The target is the transcription factor Pcc1 from Saccharomycetales.

Target sequence: MSLDYKLELRVPFETARQAEIAYNSLIPDPVLKGNEININYSVDNNELVANFAGVSDKMIRVAISNTIDNIKVIIETMDAFDGKKDQTWSVEAKE

Starting minibinder: DEEEEEEEEEGGKKIKIRRIEKNKDDIIYIYEEEGIDKNGNPYLSLIIKRERKKSKKRYWVFFKINKKLVDKEEIKKLKQDVNDFADFLLSR

Structure prediction before any mutation:
């Protein structure tokens, strides 16, 4: 069965450095993945690029949802480090 | 809240604007592009374009899929993820 289902995701960052940090945070250990999904991450200047290939549309959808969640965490982490004063934030409101 | 301001066809492409969100610092557009690629495969691109007003920087996030192979329910879920990501970007 071939990996006929394809999706490309591009996410720009403010700098090439940030894109590289995101890239390094997303590289999984491919030997632990099944043969049903292939994700190729790369950096194009300030853009993180992810190319998905899978055996089904559901496999692609699940993989992209997980990658998006990881990217959100990466962005939140970069904002926290970039704004050192935000490290003094207290427990957030329950809202 | 879903407002489509215009639909444009260009070179066999169909572009549909789904959302425009504006605040003090940013303009975010969410739009769809449909067409046929050079190999004859129908595609759908879901695009988030972010422009920061003060810095004039533009950011693009896009998702491109082959429509022939993707179920409509999975496309709907992908569109939900795109909207969620756009909301996340607006909050930053």
């Amino acid at each position: 069965m071939s990996l006929d289902y394809k999706l490309e995701l591009r996410v720009p960052f403010e700098t090439a450095r940030q894109a590289e940090i995101a890239y390094n945070s997303l590289i999984p250990d491919p030997v632990l993945k099944g043969n049903e999904i292939n994700i190729n991450y790369s950096v194009d200047n300030n853009e993180l690029v992810a190319n998905f290939a899978g055996v089904s549309d559901k496999m692609i959808r699940v993989a992209i949802s997980n990658t998006i969640d990881n990217i959100k965490v990466i962005i939140e982490t970069m904002d926290a480090f970039d704004g050192k004063k935000d490290q003094t934030w207290s427990v957030e409101a329950k809202e | 809240d879903e407002e489509e301001e215009e639909e444009e066809e260009e070179g066999g492409k169909k572009i549909k604007i789904r959302r425009i969100e504006k605040n003090k610092d940013d303009i975010i557009y969410i739009y769809e592009e449909e067409g046929i690629d050079k190999n004859g495969n129908p595609y759908l691109s879901l695009i988030i374009k972010r422009e920061r007003k003060k810095s004039k920087k533009r950011y693009w996030v896009f998702f491109k899929i082959n429509k022939k192979l993707v179920d409509k329910e999975e496309i709907k879920k992908l569109k939900q993820d795109v909207n969620d990501f756009a909301d996340f970007l607006l909050s930053r």

All structures and outcomes here are model predictions, so experiments might show different effects on binding.

The first variant made the edit L78F in the binder's helix, where Leu78 only grazed the target's Leu7, Arg61 and Ile64. It came out behind the starting design in the prediction. Phe78 pressed against all three, but the binder lost Val61's contact with target Val11, Phe62's packing against Arg10 and Asp84's salt bridge to Lys72. The ring may have filled its space at the expense of the fit elsewhere.

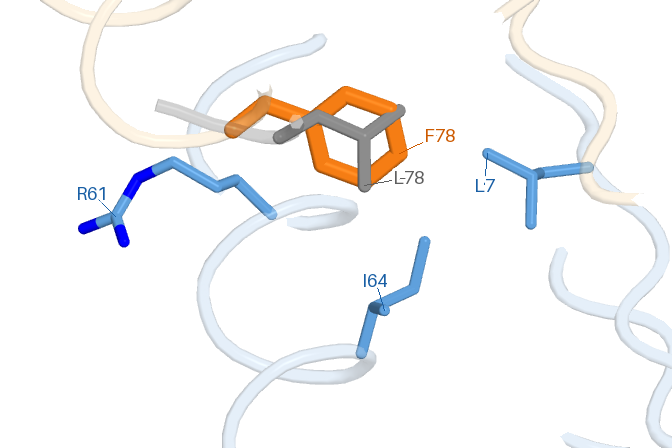
L78F beside target Leu7, Arg61 and Ile64, with the old side chain in gray, the new one in orange and target residues in blue. Each close-up shows one of several predicted models, with close polar atoms joined by dashes; only those that persist from model to model count as bonds in the text.

F62K and F63Q changed neighbors on the binder's fourth strand. Phe62 lay against target Glu8 and Arg10 and paired its backbone with Arg10, while Phe63 nestled against Leu9, Ile64 and Ile68. The prediction put this variant far behind the current lead, still the starting design. No reliable pose emerged. Putting polar glutamine into a hydrophobic patch was a plausible cause, though the edits were not separated.

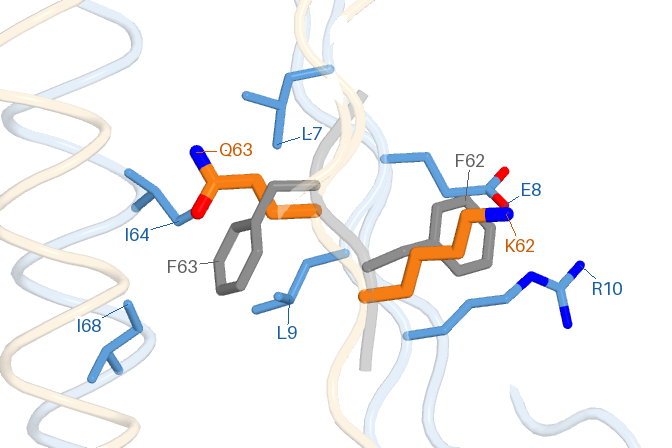
F62K and F63Q with target Leu7, Glu8, Leu9, Arg10, Ile64 and Ile68.

K67V replaced a binder loop lysine that had no consistent contact with the target. This variant came out ahead in the prediction and became the current lead. Val67 merely brushed target Lys6, while binder Phe62 gained contact with Pro12 and Asp84 lost its salt bridge to Lys72. Removing a positive charge near Lys6 may have helped, but the contacts offered no clear explanation.

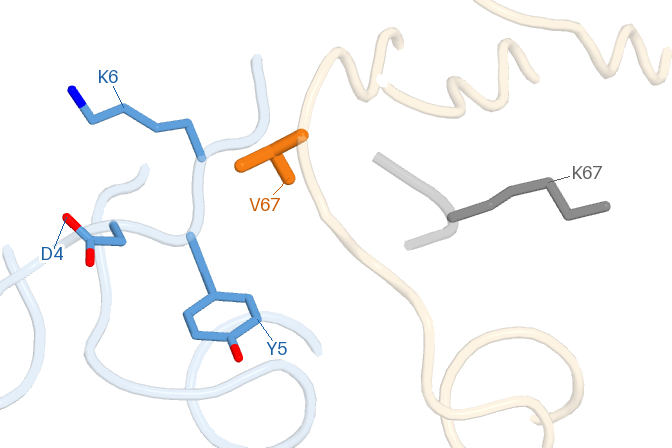
K67V near target Asp4, Tyr5 and Lys6, with the old binder overlaid on the new pose.

E74D shortened a binder helix residue that rested against target Asp57 and Lys58 and formed a salt bridge with Arg61. In the prediction it fell behind. Asp74 kept the bridge but no longer touched Lys58, and its charge sat close to Asp57. The longer glutamate probably had more freedom to balance attraction to Arg61 against repulsion from Asp57.

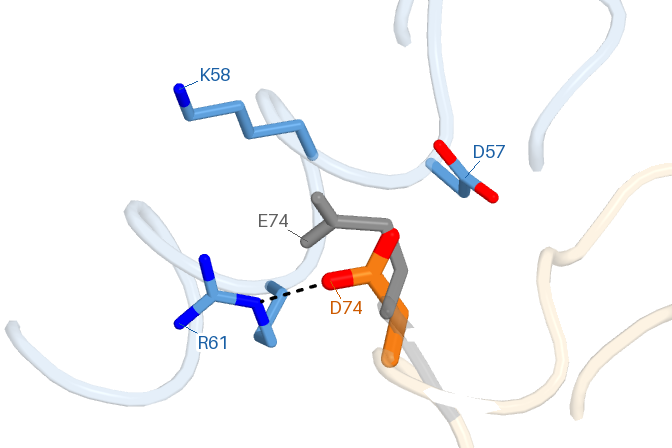
E74D with target Asp57, Lys58 and Arg61.

R58Y and R92S removed two binder arginines. Arg58, on the fourth strand, skimmed target Glu14, while the C-terminal Arg92 lay against Glu76 and Asp79 and formed a salt bridge with the latter. The pair came out behind in the prediction. Tyr58 still skimmed Glu14, but Ser92 made no lasting contact, so losing the positive charge at this acidic patch seemed the likelier cost.

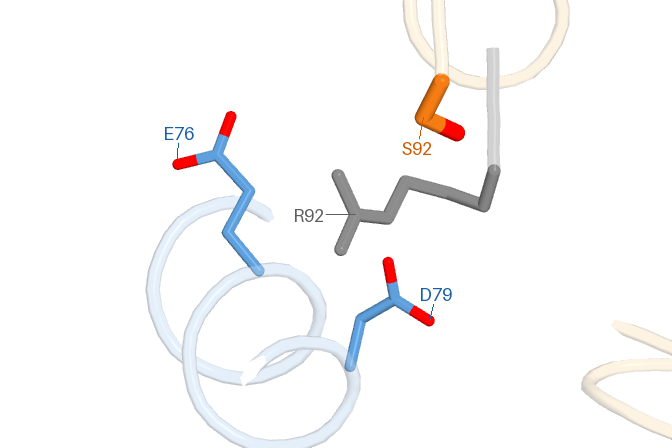
R92S with target Glu76 and Asp79.

The next variant combined F63Y and F88R. Binder Phe63 sat against target Leu9 and Ile68, and Phe88, on the binder's helix, against Lys72, Ile75 and Glu76. The result was far behind in the prediction, and the model could not place the binder with confidence. Tyrosine may have pushed a hydroxyl into a nonpolar site, or arginine may have suited Ile75 and Lys72 poorly.

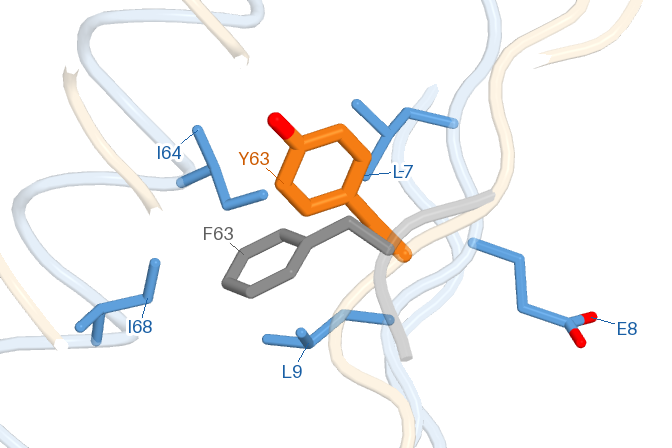
F63Y with target Leu7, Glu8, Leu9, Ile64 and Ile68.

I65M altered the fourth-strand residue that leaned on target Leu7. It came out about level in the prediction, and the current lead was kept. Met65 made the same contact, suggesting that either hydrophobic shape could serve there.

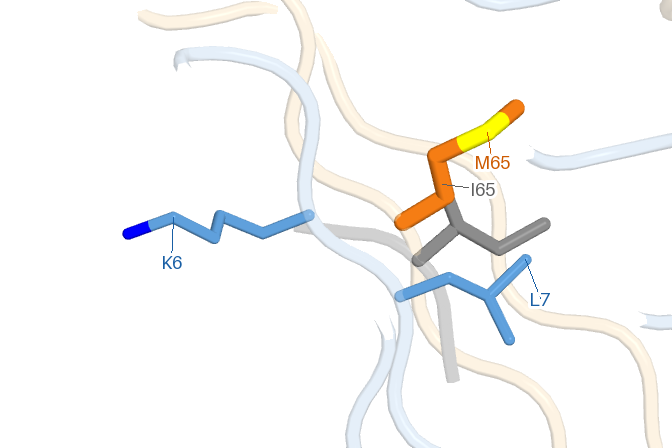
I65M with target Lys6 and Leu7.

Y59L, L69M, L78F and D81Q were made together. Binder Tyr59 touched target Phe13 and Ile75, the loop residue Leu69 touched Asp57, and on the helix Leu78 met Arg61 while Asp81 hydrogen-bonded to Ser65. This variant landed behind in the prediction. Phe78 again reached Leu7, Arg61 and Ile64, and Gln81 bonded to the Arg61 backbone and lay against Ser65. However, Leu59 only grazed Pro12, and Met69 only grazed Tyr5 and Asp57. Those looser contacts may have mattered, and L78F had already fallen behind alone.

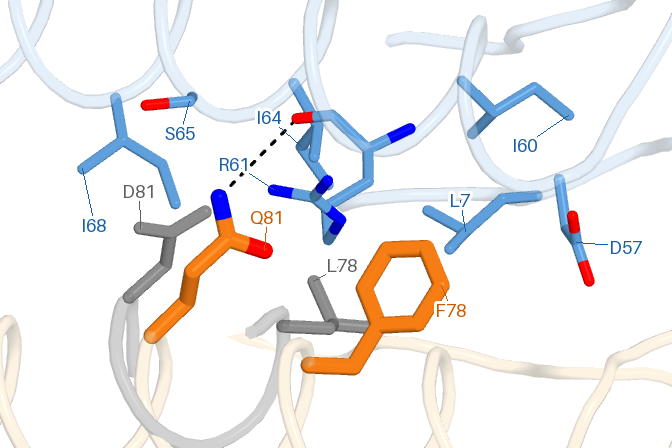
L78F and D81Q among target Leu7, Asp57, Ile60, Arg61, Ile64, Ser65 and Ile68.

Another variant carried L69I, E74L, L78S and D81Y. In the current lead, Leu69 met target Asp57, Glu74 met Asp57 and Lys58 and bridged to Arg61, Leu78 rested on Arg61, and Asp81 bonded to Ser65. The prediction left it far behind. Leu74 reached Ile60, Tyr81 reached Ile64 and Ile68, and binder Phe85 gained Ile71, but Ile69 and Ser78 only brushed Asp4 and Leu7, respectively. The Arg61 salt bridge, the Ser65 bond and binder Asp71's backbone bond to Asp57 were gone. The new hydrophobic contacts apparently could not make up for those losses.

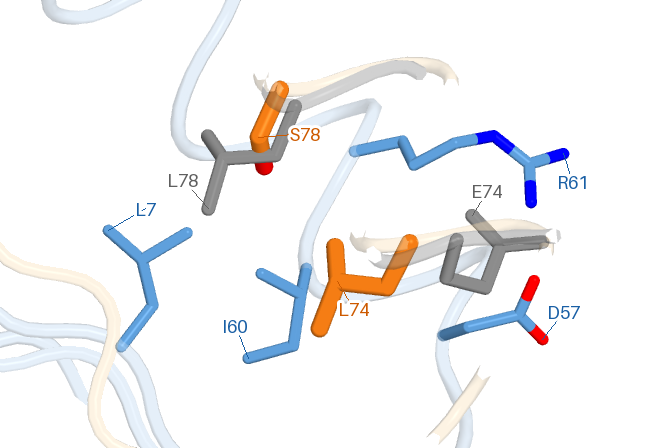
E74L and L78S with target Leu7, Asp57, Ile60 and Arg61, the old binder overlaid on the new pose.

F85L changed a binder helix residue that spanned target Ile68, Lys72 and Ile75. It came out behind in the prediction. Leu85 retained Ile68 and Lys72 but fell short of Ile75, so the broader ring probably covered this face of the target's helix better.

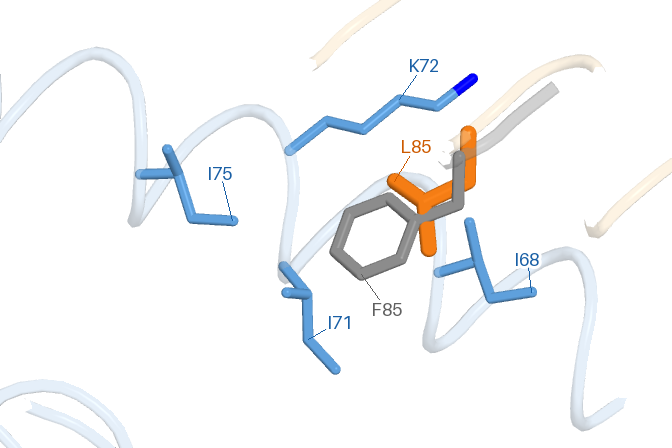
F85L with target Ile68, Ile71, Lys72 and Ile75.

F62L returned to the fourth strand, where Phe62 now lay against target Pro12. The prediction showed little change, and the edit was not kept. Leu62 touched target Trp89 instead, and binder Leu78 picked up Ile64. The ring at position 62 appeared dispensable.

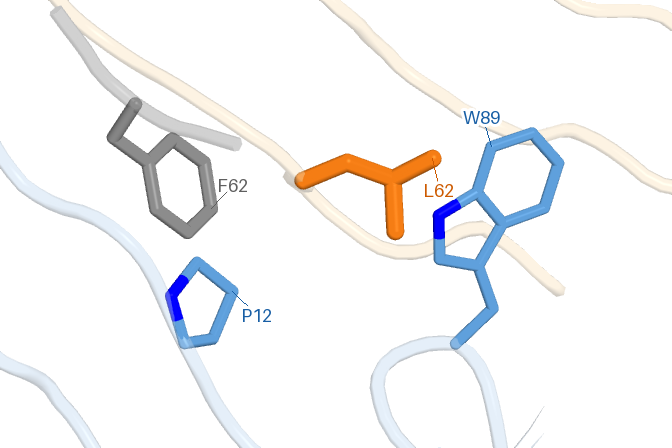
F62L with target Pro12 and Trp89, the old binder overlaid on the new pose.

F62A and L69D replaced the binder side chains touching target Pro12 and Asp57, respectively. This variant also finished about level in the prediction, leaving the current lead in place. Ala62 formed a backbone hydrogen bond with Arg10, and Asp69 lightly touched Tyr5 and Asp57. Binder Val70 gained Tyr5, while Phe85 lost Ile75. Strand pairing runs through the backbone, which could explain why alanine sufficed at position 62.

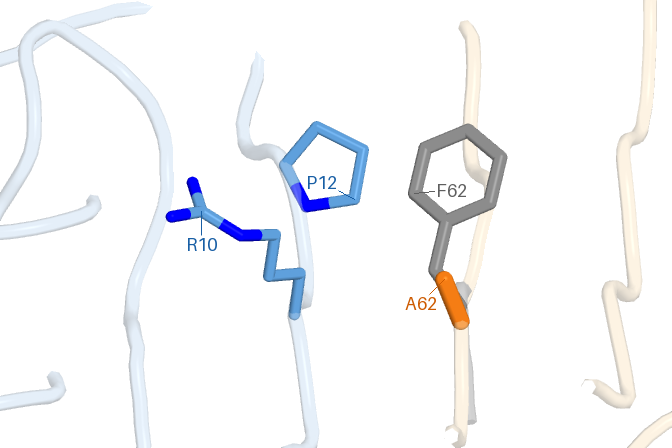
F62A with target Arg10 and Pro12.

R92A took away the terminal arginine that lay against target Glu76 and Asp79 and bridged to Asp79. It trailed the current lead in the prediction. Ala92 scarcely reached Asp79, and binder Leu78's new contact with Ile64 did not compensate. This single edit supported the earlier inference that the acidic patch favored a long, positive side chain.

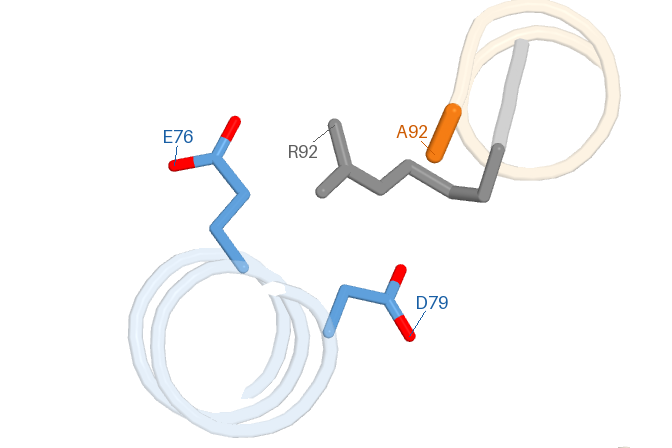
R92A with target Glu76 and Asp79.

D1N and K68N came next. Binder Asp1 had no regular target contact, and the loop residue Lys68 only brushed target Tyr5 and Asp57. The variant came out ahead in the prediction, and both edits entered the current lead. Asn1 still made no steady contact, but Asn68 hydrogen-bonded to the Asp4 backbone and settled against Tyr5. Binder Phe85 also gained Ile71, while Phe62 lost Pro12. A better-anchored loop was the likely benefit, although K68N was never tested alone.

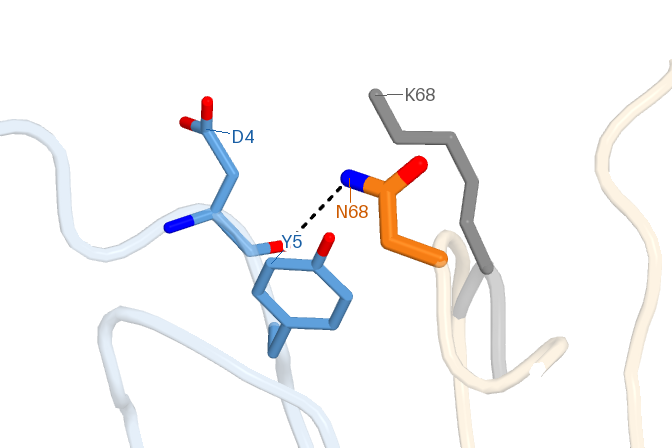
K68N with target Asp4 and Tyr5.

K56G, Y59Q, F62L and L89V formed the following variant. On the binder's strand, Lys56 grazed target Glu14, Tyr59 met Phe13 and Ile75, and Phe62 lay against Arg10 and paired with its backbone. On the helix, Leu89 grazed Ile75. The prediction placed the combination behind. Gly56, Gln59 and Val89 held no steady contacts, and Leu62 only skimmed Arg10. Binder Leu78 gained Ile64, but Phe63 lost it, and Lys64 lost its backbone bond to Glu8. The strand pairing seemed to have loosened, probably not from F62L alone, which had been neutral earlier.

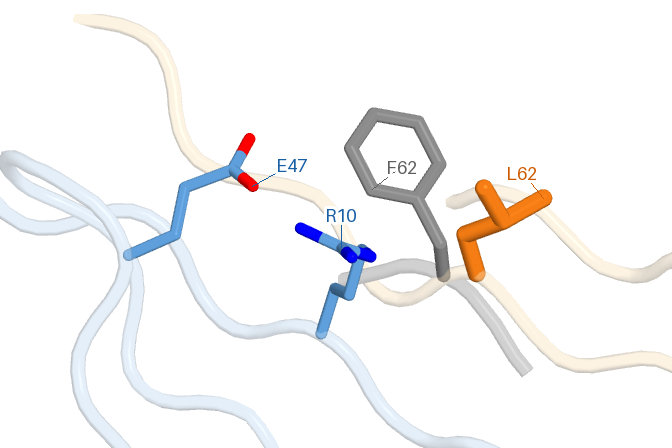
F62L with target Arg10 and Glu47.

F62L was then joined by V70F, D71P and K77L. Binder Phe62 touched and paired with target Arg10, and the loop residues Val70 and Asp71 both made backbone hydrogen bonds to Asp57, which Asp71 also rested against. Lys77, on the helix, lay against the similarly charged Arg61. This set came out ahead in the prediction and was carried forward whole.

Leu62 preserved the Arg10 contacts, Phe70 spread across Tyr5, Asp57 and Ile60, Pro71 sat against Asp57, and Leu77 touched Arg61 without repulsion. Binder Asn66 gained hydrogen bonds to the backbones of Asp4 and Lys6, and Tyr59 gained Pro12. Against that, the loop's bonds to Asp57 disappeared, and binder Trp60, Asn68 and Glu74 lost their packing with Pro12, Tyr5 and Lys58, respectively. Broader loop packing and relief of like charges plausibly contributed, but no single edit could be credited.

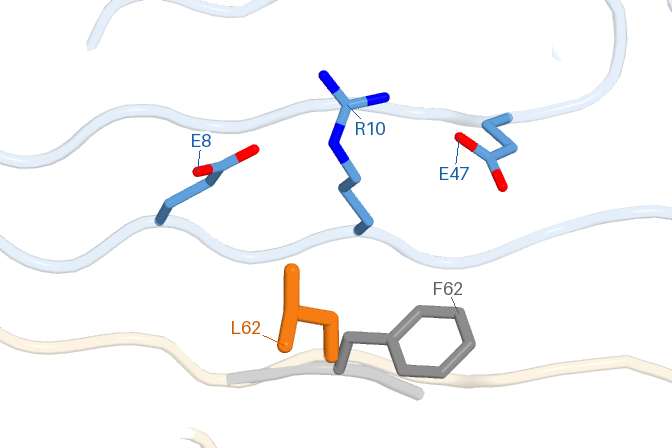
F62L with target Glu8, Arg10 and Glu47.

K64E reversed the charge of the binder strand residue whose backbone paired with target Glu8. It came out far behind in the prediction. Glu64 sat close to Glu8, and the pairing bond was lost. Binder Phe63 gained Leu7, but Asn66 lost its hold on Asp4 and Lys6. Repulsion between the glutamates probably disrupted this end of the shared sheet.

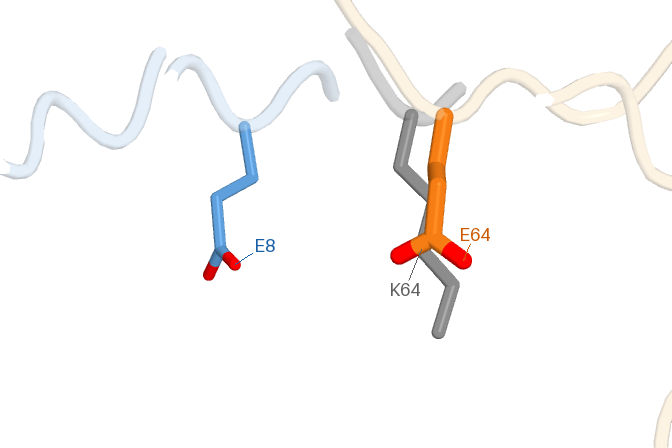
K64E with target Glu8.

V61L was paired with L77K. Binder Val61 lightly touched target Leu9, Arg10, Val11 and Pro12, and Leu77 rested on Arg61. In the prediction, this variant dropped far behind. Leu61 pressed against Leu9 and Lys77 still met Arg61, but Asn66 again lost its contacts with Asp4 and Lys6. The larger leucine may have shifted the strand, or the restored positive charge may have been unwelcome beside Arg61.

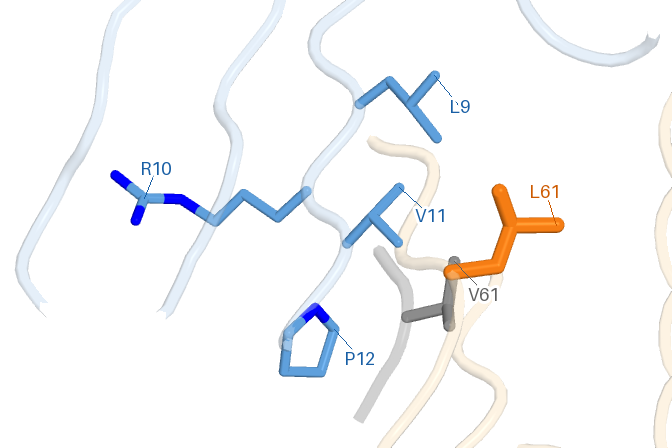
V61L with target Leu9, Arg10, Val11 and Pro12.

The best design overall carried D1N, F62L, K67V, K68N, V70F, D71P and K77L. It came out far ahead of the start in the prediction, with a confidently modelled interface.

Final sequence: NEEEEEEEEEGGKKIKIRRIEKNKDDIIYIYEEEGIDKNGNPYLSLIIKRERKKSKKRYWVLFKINVNLFPKEEIKLLKQDVNDFADFLLSR

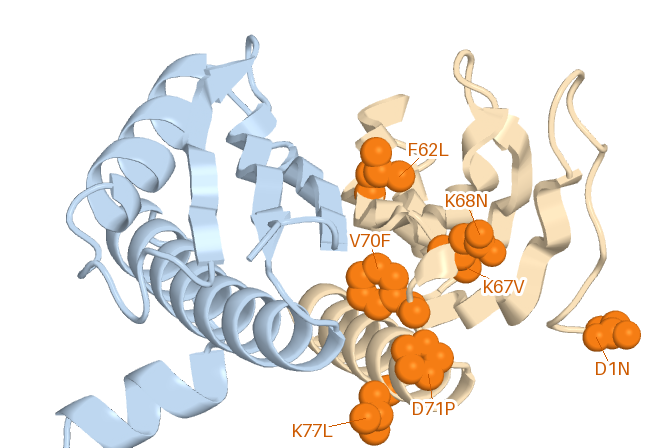
The final complex, with the target in pale blue, the binder in pale orange and side chains that differ from the start as orange spheres.

For this target, the predictions favored a binder strand paired along Asp4 to Arg10 through positions 62, 64 and 66. Position 62 tolerated several nonpolar sizes, 65 accepted isoleucine or methionine, and 64 strongly preferred lysine to glutamate opposite Glu8. Binder Phe63, Phe85 and Phe88 covered the target surface running from Leu9 across Ile64, Ile68 and Ile75. Every variant replacing one of those rings lost ground, though only Phe85 was changed alone.

In the binder's loop, the favored combination was Val67, Asn68, Phe70 and Pro71, with the ring against target Tyr5 and Ile60. Around target Arg61, the best design used glutamate at 74 and leucines at 77 and 78, and Asp79 called for arginine at 92. The predictions argued against an acid at 64, a bulky ring at 78 and shorter side chains at 74, 85 or 92. Less certainly, since these came only in combinations, they also disfavored polar groups at 63, replacing Tyr59, and leucine at 61 with lysine at 77.